# Fitting a minibinder to dihydropteroate synthase

The surface covered by the binder centred on a strand of dihydropteroate synthase from Gammaproteobacteria, flanked by helices and loops bearing both nonpolar and charged side chains. The 73-residue binder paired its first strand with that target strand and laid its first helix alongside.

The target sequence: MISAPFPNLALWRRLQKPVLPVCLMHMQGNPKTMQEAPKYDDVFAEVNRYFIEQIARCEQAGIAKEKLLLDPGFGFGKNLSHNYSLLARLAEFHHFNLPLLVGMSRKSMIGQLLNVVPSERLSGSLACAVIAAMQGAHIIRVHDVKETVEAMRVVEATLSAKENKRYGVIVNISVPMGFVVV

The starting binder: MEYLIIRLNSKNKNIIKLLLEIAAASVGYDIEIYLPVRPEDFSEEELEELFEEFRRKRREYEEEYEEELEEEE

Here is the predicted structure of the unmutated complex.
Amino acid sequence: MISAPFPNLALWRRLQKPVLPVCLMHMQGNPKTMQEAPKYDDVFAEVNRYFIEQIARCEQAGIAKEKLLLDPGFGFGKNLSHNYSLLARLAEFHHFNLPLLVGMSRKSMIGQLLNVVPSERLSGSLACAVIAAMQGAHIIRVHDVKETVEAMRVVEATLSAKENKRYGVIVNISVPMGFVVV
Amino acid sequence: MEYLIIRLNSKNKNIIKLLLEIAAASVGYDIEIYLPVRPEDFSEEELEELFEEFRRKRREYEEEYEEELEEEE
């Protein structure tokens, strides 16, 4: 199901003017019960099927496919094994040709793996962000922005070297006026 | 306090446009946009047009967001 943020007057006014991007995020169950006993025969297949179904519903409702972005929903109705299975196969979602949004920062998938509390999950959060970025994730939701941007710069250097097709290389990538590249 | 790091890492103009629109519409959140958009994928003129549109839309969304906060008080 496409779920909007909490409805309010601000959201109604936005719907009356510009058509907003729509994020399709997978969750098994609901926020109150989703972590009690999540079960999948194949978590990737289920998330992939969910995206197929929700994209079709959006198109049938008149929402253009180019307004959609995909979020696998790390930690939403998923146990430790499920989350890392999705992370391992994240790049496979590119077959939709839509932006991928991920958010793993400080989540229990790190804490359970490393046996650390949220304030100690920085290194795990960075590792997850790097792994997702190496697989082409477009939007990464984070808490520790400076550290994560530094990690992303390393990822970009690595990907540029790997793609050797770019002999002109990125020249004069300036921070455009009014944007912050961190 | 969460941030979005938006990476413009695609050769597909439609994906870049959508990423910039998401950045523009994400008012009330702190947004970090990471470049590198490669020149061989987009002309300088195309990039200027995309960023001009982003700045314009961001300003519009910010104005609407501020109006909504005032009305909720």
């Amino acid at each position: 199901m496409i779920s909007a943020p909490f409805p309010n007057l601000a959201l109604w006014r936005r719907l009356q003017k510009p058509v907003l991007p729509v994020c399709l995020m997978h969750m098994q169950g609901n926020p109150k019960t989703m972590q009690e006993a999540p079960k999948y025969d194949d978590v990737f297949a289920e998330v992939n099927r969910y995206f197929i179904e929700q994209i079709a519903r959006c198109e049938q409702a008149g929402i253009a496919k180019e307004k959609l972005l995909l979020d696998p929903g790390f930690g939403f109705g998923k146990n430790l094994s499920h989350n890392y299975s999705l992370l391992a196969r994240l790049a496979e979602f590119h077959h939709f040709n839509l932006p991928l949004l991920v958010g793993m920062s400080r989540k229990s998938m790190i804490g359970q793996l490393l046996n650390v509390v949220p304030s100690e999950r920085l290194s795990g959060s960075l590792a997850c962000a790097v792994i997702a970025a190496m697989q082409g994730a477009h939007i990464i939701r984070v808490h520790d922005v400076k550290e994560t941007v530094e990690a992303m710069r390393v990822v970009e250097a690595t990907l540029s070297a790997k793609e050797n097709k770019r002999y002109g290389v990125i020249v004069n990538i300036s921070v455009p006026m009014g944007f912050v590249v961190v | 306090m969460e941030y979005l790091i938006i990476r413009l890492n695609s050769k597909n103009k439609n994906i870049i446009k959508l990423l910039l629109e998401i950045a523009a519409a994400s008012v009330g959140y702190d947004i970090e946009i990471y470049l590198p958009v490669r020149p061989e994928d987009f002309s300088e003129e195309e990039l200027e047009e995309l960023f001009e549109e982003f700045r314009r839309k961001r300003r519009e969304y910010e104005e609407e967001y501020e109006e909504e906060l005032e009305e909720e008080e």

Every structure here, and every rise, fall or standstill in binding, was computed rather than measured. At each step, a script applied edits to the best design so far, which we will call the template.

## N9R and V37L

We begin in the binder's loops. Asn9 only grazed the target's Gly136 and His138, and Val37 had no lasting contact.

The N9R/V37L variant was predicted to gain affinity and became the template. The binder shifted, and Arg9 lay against target Leu159, forming salt bridges with Glu156 and Glu163. Leu37 found no partner, so charge pairing was the likelier cause, though the edits came together.

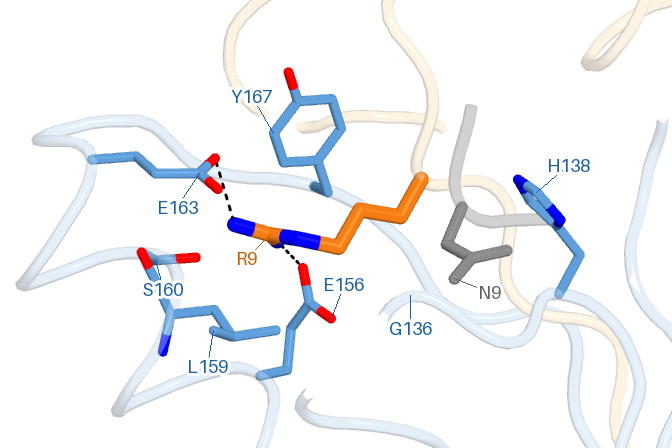
N9R, with the old side chain gray, the new one orange and target residues blue, including His138, Glu156 and Glu163. The close-ups each come from a single predicted structure, whose polar contacts are dashed; the text goes by what most predictions agree on, which may be fewer bonds.

## L4T, L20W and E64W

Binder Leu4 rested on target Ile139 and Arg141, while the binder's Leu20 and Glu64 had no steady partners.

The computed call for this trio was flat binding, and the template stood. In a shifted pose, Thr4 hydrogen-bonded to target Arg141 but left Ile139. Trp20 reached target Ile170, and Trp64 met target Arg14, Lys17 and Pro18. Gains and losses may have cancelled.

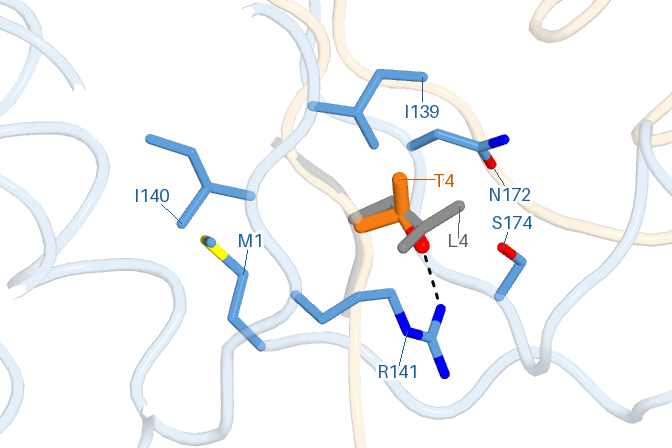
L4T beside target Ile139, Ile140 and Arg141.

## L4F and R7A

This step replaced binder Leu4 again, along with Arg7, which hydrogen-bonded to the target backbone at Ala133, Ala137 and His138 and paired with Glu156.

These edits were expected to lower affinity sharply and were dropped. The binder could no longer be placed reliably. Alanine cannot supply arginine's side-chain bonds, a plausible cause, although Phe4 may have contributed.

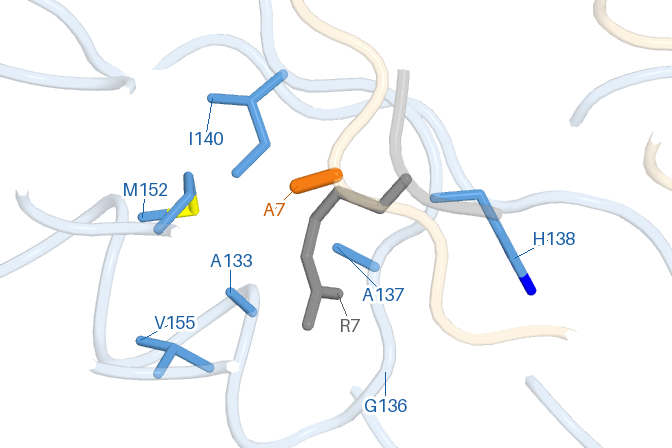
R7A beside target Ala133, Ala137 and His138.

## L8I, L19F and E64D

Leu19, in the binder's first helix, sat against target His138 and Ile139. Binder Leu8 and Glu64 made no sustained contact.

This variant lost much of its predicted affinity and was set aside. Phe19 touched target Pro99 and His138, the binder moved, and its Ile15 left target Leu98, Pro99 and His138. With Ile8 and Asp64 still unengaged, the bulky ring may have displaced the helix.

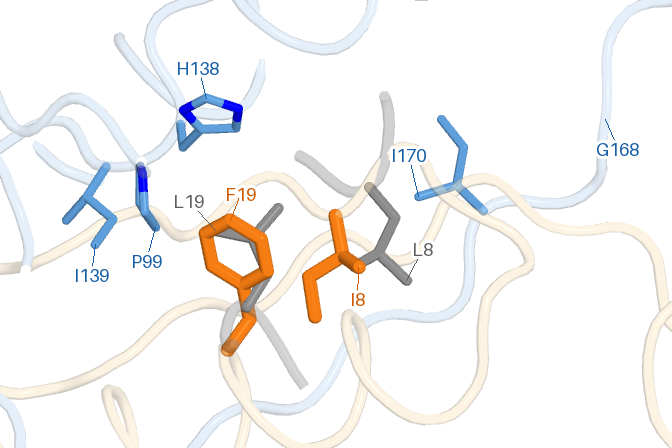
L19F and L8I, with target Pro99, His138, Ile139 and Ile170.

## R9G and N12D

Binder Arg9 bridged to target Glu156 and Glu163, while Asn12, in the same binder loop, brushed target Asn97.

The prediction here was that binding fell steeply, so the template was kept. The pose changed and Gly9 held nothing, while Asp12 still brushed Asn97. Losing the salt bridges probably hurt, and glycine may also have loosened the loop.

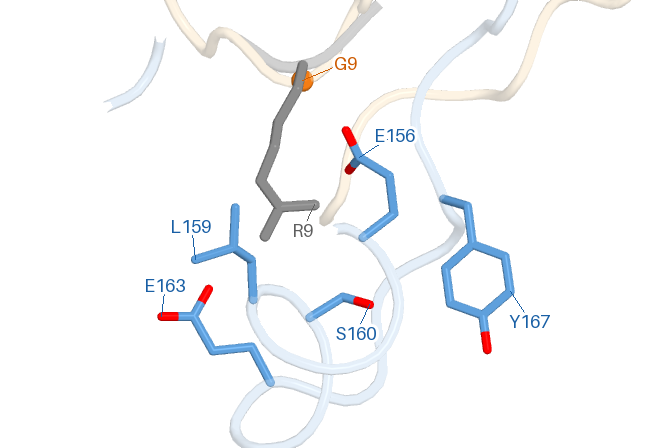
R9G beside target Glu156, Leu159 and Glu163.

## I6L and L8F

On the binder's first strand, Ile6 lightly touched target His138, and Leu8 had no regular partner.

The pair was expected to leave affinity about intact and was not adopted. Leu6 settled on target Ile139, and Phe8 stayed out of contact. Exchanging similar aliphatic side chains at position 6 apparently mattered little.

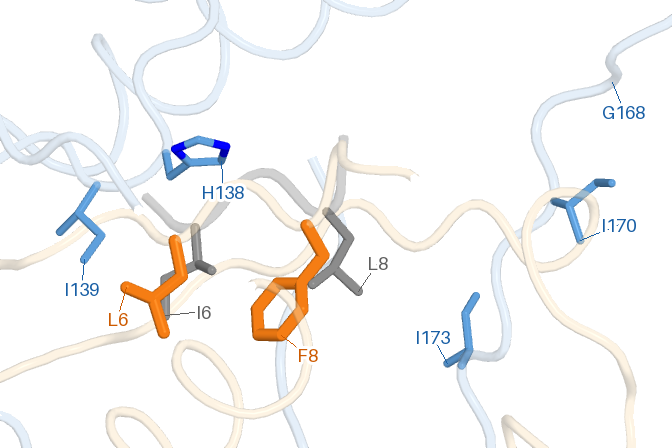
I6L and L8F, with target His138, Ile139 and Ile170.

## P36N and E68F

Neither Pro36, in a binder loop, nor Glu68, in its second helix, held on to the target.

The P36N/E68F variant gained predicted affinity and became the template. Asn36 hydrogen-bonded to target Glu156, and Phe68 lay against target Ala10 and Arg14. Elsewhere, binder Ala25 reached target Phe6. An amide suits a carboxylate, and a ring can cover alanine and arginine's stalk, so either edit could have helped.

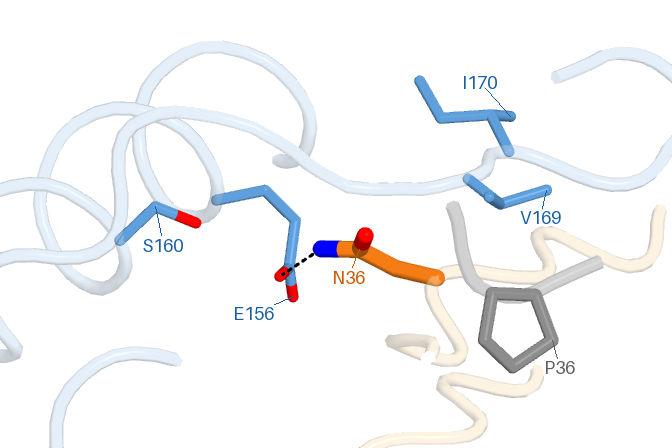
P36N, with the old binder laid onto the new pose, near target Glu156 and Ser160.

## E2R, L18D and L37R

Binder Glu2 touched target Arg141 and His143. Leu18, on the first helix, nestled among target Pro21, Lys67 and Pro99, and binder Leu37 skimmed target Val169.

The computed call was that binding went far down, and the edits were discarded. All three new residues made only glancing contacts, and the shifted helix lost packing through Ile15 and Glu21. Putting a carboxylate into a largely nonpolar site was a likely cost, though it was not tested alone.

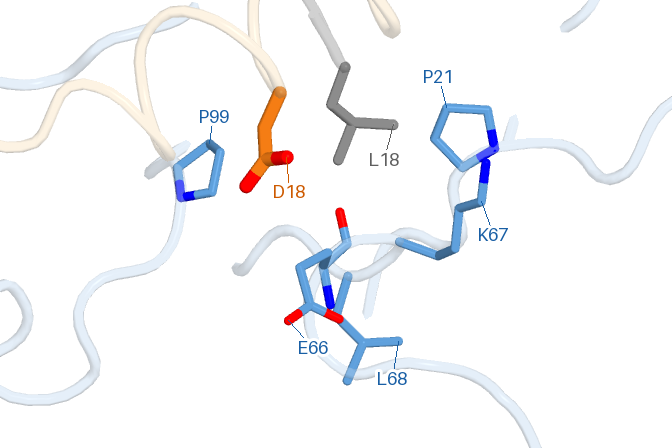
L18D among target Pro21, Lys67 and Pro99.

## N14D and L19F

Staying on that binder helix, Asn14 grazed target Glu66, and Leu19 contacted target Pro99, His138 and Ile139.

These edits were expected to cut affinity severely, leaving the template in place. No dependable arrangement of the complex emerged. Both variants with Phe19 had now fared badly, suggesting limited room, though Asp14 might also have repelled target Glu66.

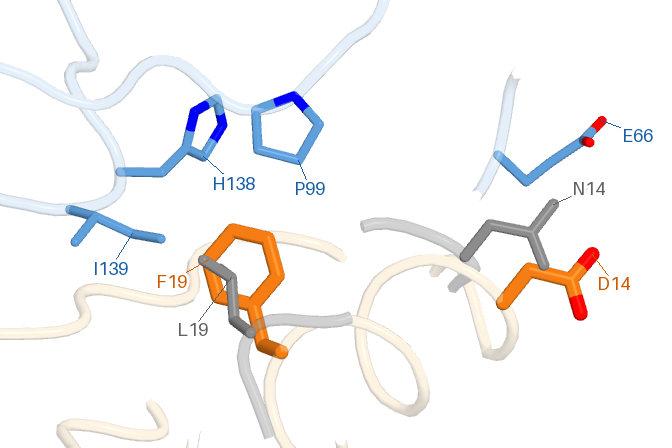
L19F and N14D, with target Glu66, Pro99, His138 and Ile139.

## Y34W and L35M

Now turn to the binder's second strand, where Tyr34 touched target Val149 and Val182, and Leu35 touched target Val171.

The Y34W/L35M variant roughly kept its predicted affinity, and the template stayed. Trp34 spread over target Val149, Arg153, Ile170 and Asn172, and Met35 made backbone hydrogen bonds with target Ile170 and Val171. Binder Glu64 lost its salt bridge to target Arg14, possibly offsetting those additions.

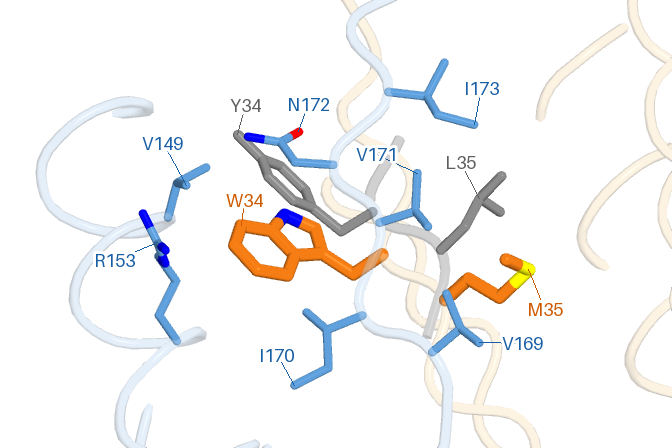
Y34W and L35M, with target Val149, Arg153, Ile170 and Val171.

## I6H and F54Y

Binder Ile6 now lay on target Ile139, and Phe54, in the second helix, on target Ile173.

The call for this pair was a large fall in modelled binding, so neither was kept. His6 still met Ile139, Tyr54 met target Val175, and binder Glu64 again parted from target Arg14. These contacts hardly explained so large a drop, though polar histidine may be a poor partner for isoleucine.

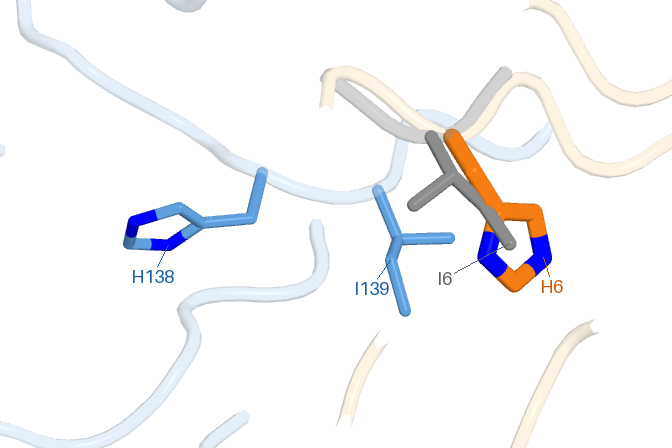
I6H beside target His138 and Ile139.

## R9Y, S10Q and E32V

Binder Arg9 paired with target Glu156 and Glu163. Ser10 made slight contact with target His138, as did binder Glu32 with target Val145 and Val149.

Together the edits were expected to weaken binding greatly and were rejected. Tyr9 hydrogen-bonded to the backbone of target Gly136 and Gln10 to target His138, while Val32 stayed peripheral. The binder shifted, and its Ile15 lost packing. The new bonds seemingly could not replace arginine's charge pairing.

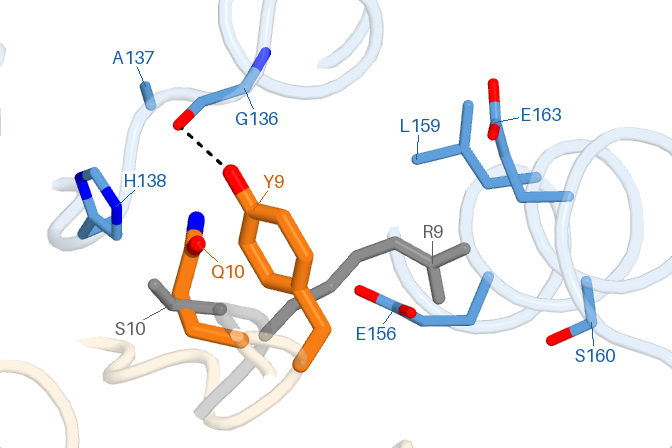
R9Y and S10Q, with target Gly136, His138, Glu156 and Glu163.

## R7Y and Y34W

Binder Arg7 linked the target backbone at Ala133, Ala137 and His138 with Glu156, and binder Tyr34 leaned on target Val149 and Val182.

The R7Y/Y34W variant lost predicted affinity and went no further. Tyr7 merely brushed target His138, while Trp34 covered target Met152, Arg153, Glu156 and Ile170. Since Trp34 had been tolerated earlier, the missing arginine was the likelier cause.

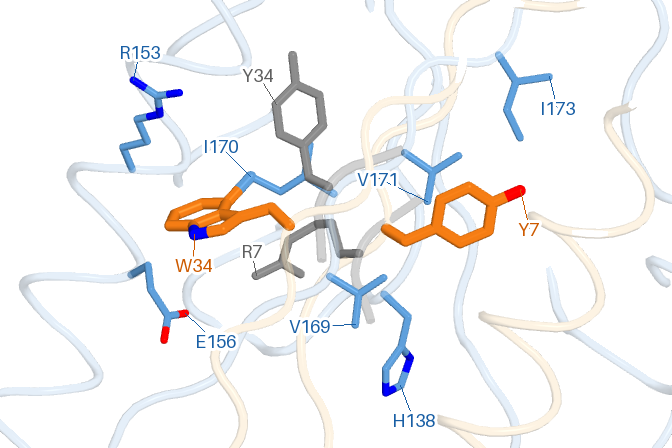
R7Y and Y34W, with target His138, Arg153, Glu156 and Ile170.

## I6W, N36F and F51L

In the template, Ile6 contacted target Ile139, Asn36 hydrogen-bonded to target Glu156, and Phe51, on the second helix, touched target Ile173.

Predicted binding for this set was far down, and the template held. There was no trustworthy pose to inspect. Tryptophan may have crowded the paired strands, and phenylalanine could not make asparagine's hydrogen bond, but the three effects could not be separated.

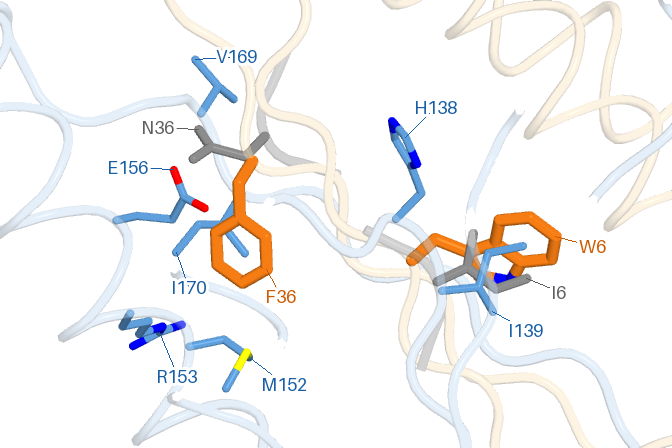
N36F and I6W, with target His138, Ile139 and Glu156.

## L35A and R38K

Binder Leu35 rested on target Val171, and Arg38, in the following loop, just reached target Glu163 and Lys165.

These edits were expected to leave affinity much as it was and were not carried forward. Ala35 made a backbone hydrogen bond with Val171, and Lys38 formed a salt bridge with Glu163. The leucine side chain appeared dispensable, unless the new bonds made up for it.

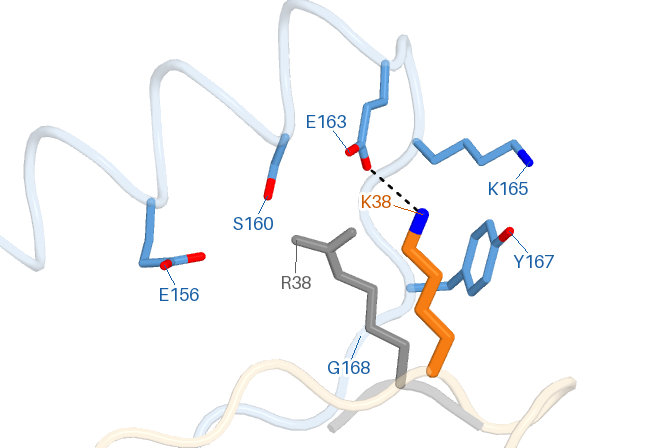
R38K beside target Glu163 and Lys165.

## R7W and L35A

This step again trimmed binder Leu35, beside target Val171, and replaced Arg7, which bonded to target Ala133, Ala137, His138 and Glu156.

The R7W/L35A variant was predicted to lose affinity and was dropped. Ala35 again bonded to Val171. Trp7 kept the backbone bond to target His138 and lay on Met152 and Glu156, but arginine's other bonds vanished. As Ala35 had been tolerated before, packing at position 7 seemed a poor substitute for them.

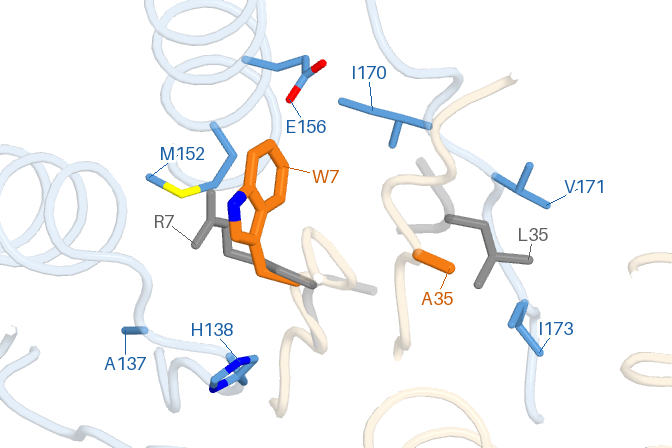
R7W and L35A, with target His138, Met152, Glu156 and Val171.

## I22V, I31V and Y34I

Ile22, on the binder's first helix, sat among target Pro5, Pro21, Leu69 and Ile139. On its second strand, Ile31 grazed target Phe179, and Tyr34 touched target Val149 and Val182.

The computed call was that binding went up, making this the template. Val22 kept the same partners, Val31 had no steady contact, and Ile34 moved onto target Met152, while binder Ile5 picked up target Val149. Smaller side chains may have fitted more snugly, though no single edit could be credited.

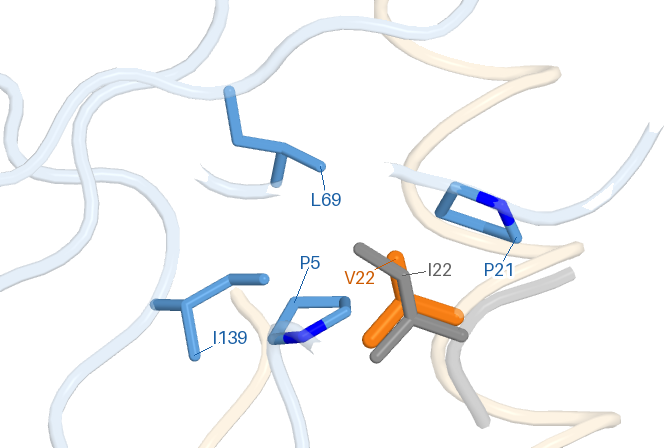
I22V among target Pro5, Pro21, Leu69 and Ile139.

## N9R, I22V, I31V, Y34I, P36N, V37L and E68F together

That template was the best design overall, predicted to bind far better than the start, with a confidently modelled interface.

Its sequence: MEYLIIRLRSKNKNIIKLLLEVAAASVGYDVEIILNLRPEDFSEEELEELFEEFRRKRREYEEEYEEFLEEEE

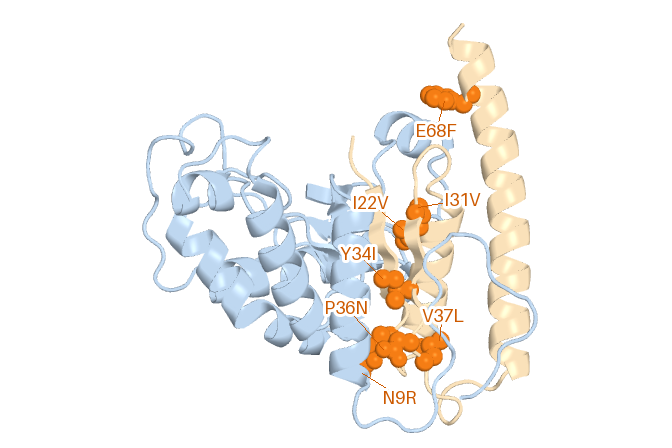
The whole final complex, with the target pale blue, the binder pale orange and side chains that differ from the start as orange spheres.

So what did this target want? The predictions favored a binder strand paired, through Tyr3, Ile5 and Arg7, with the backbone of target Val142, Ile140 and His138. They favored arginine at binder positions 7 and 9, both reaching target Glu156, with Arg7 also bonding to the backbone of Ala133 and Ala137. They also favored modest aliphatic side chains at binder positions 6, 15, 18, 19 and 22, covering the patch around target Pro21, Pro99 and Ile139. The binder's hydrogen-bonding Asn36, nonpolar Ile34 and aromatic Phe68 each belonged to a favored combination.

The predictions went against variants that replaced either arginine, put a negative charge at binder position 18, or placed a ring at 6 or 19, though each of those changes came with others. Extra backbone bonds to the target's tail around Val171 brought no predicted gain.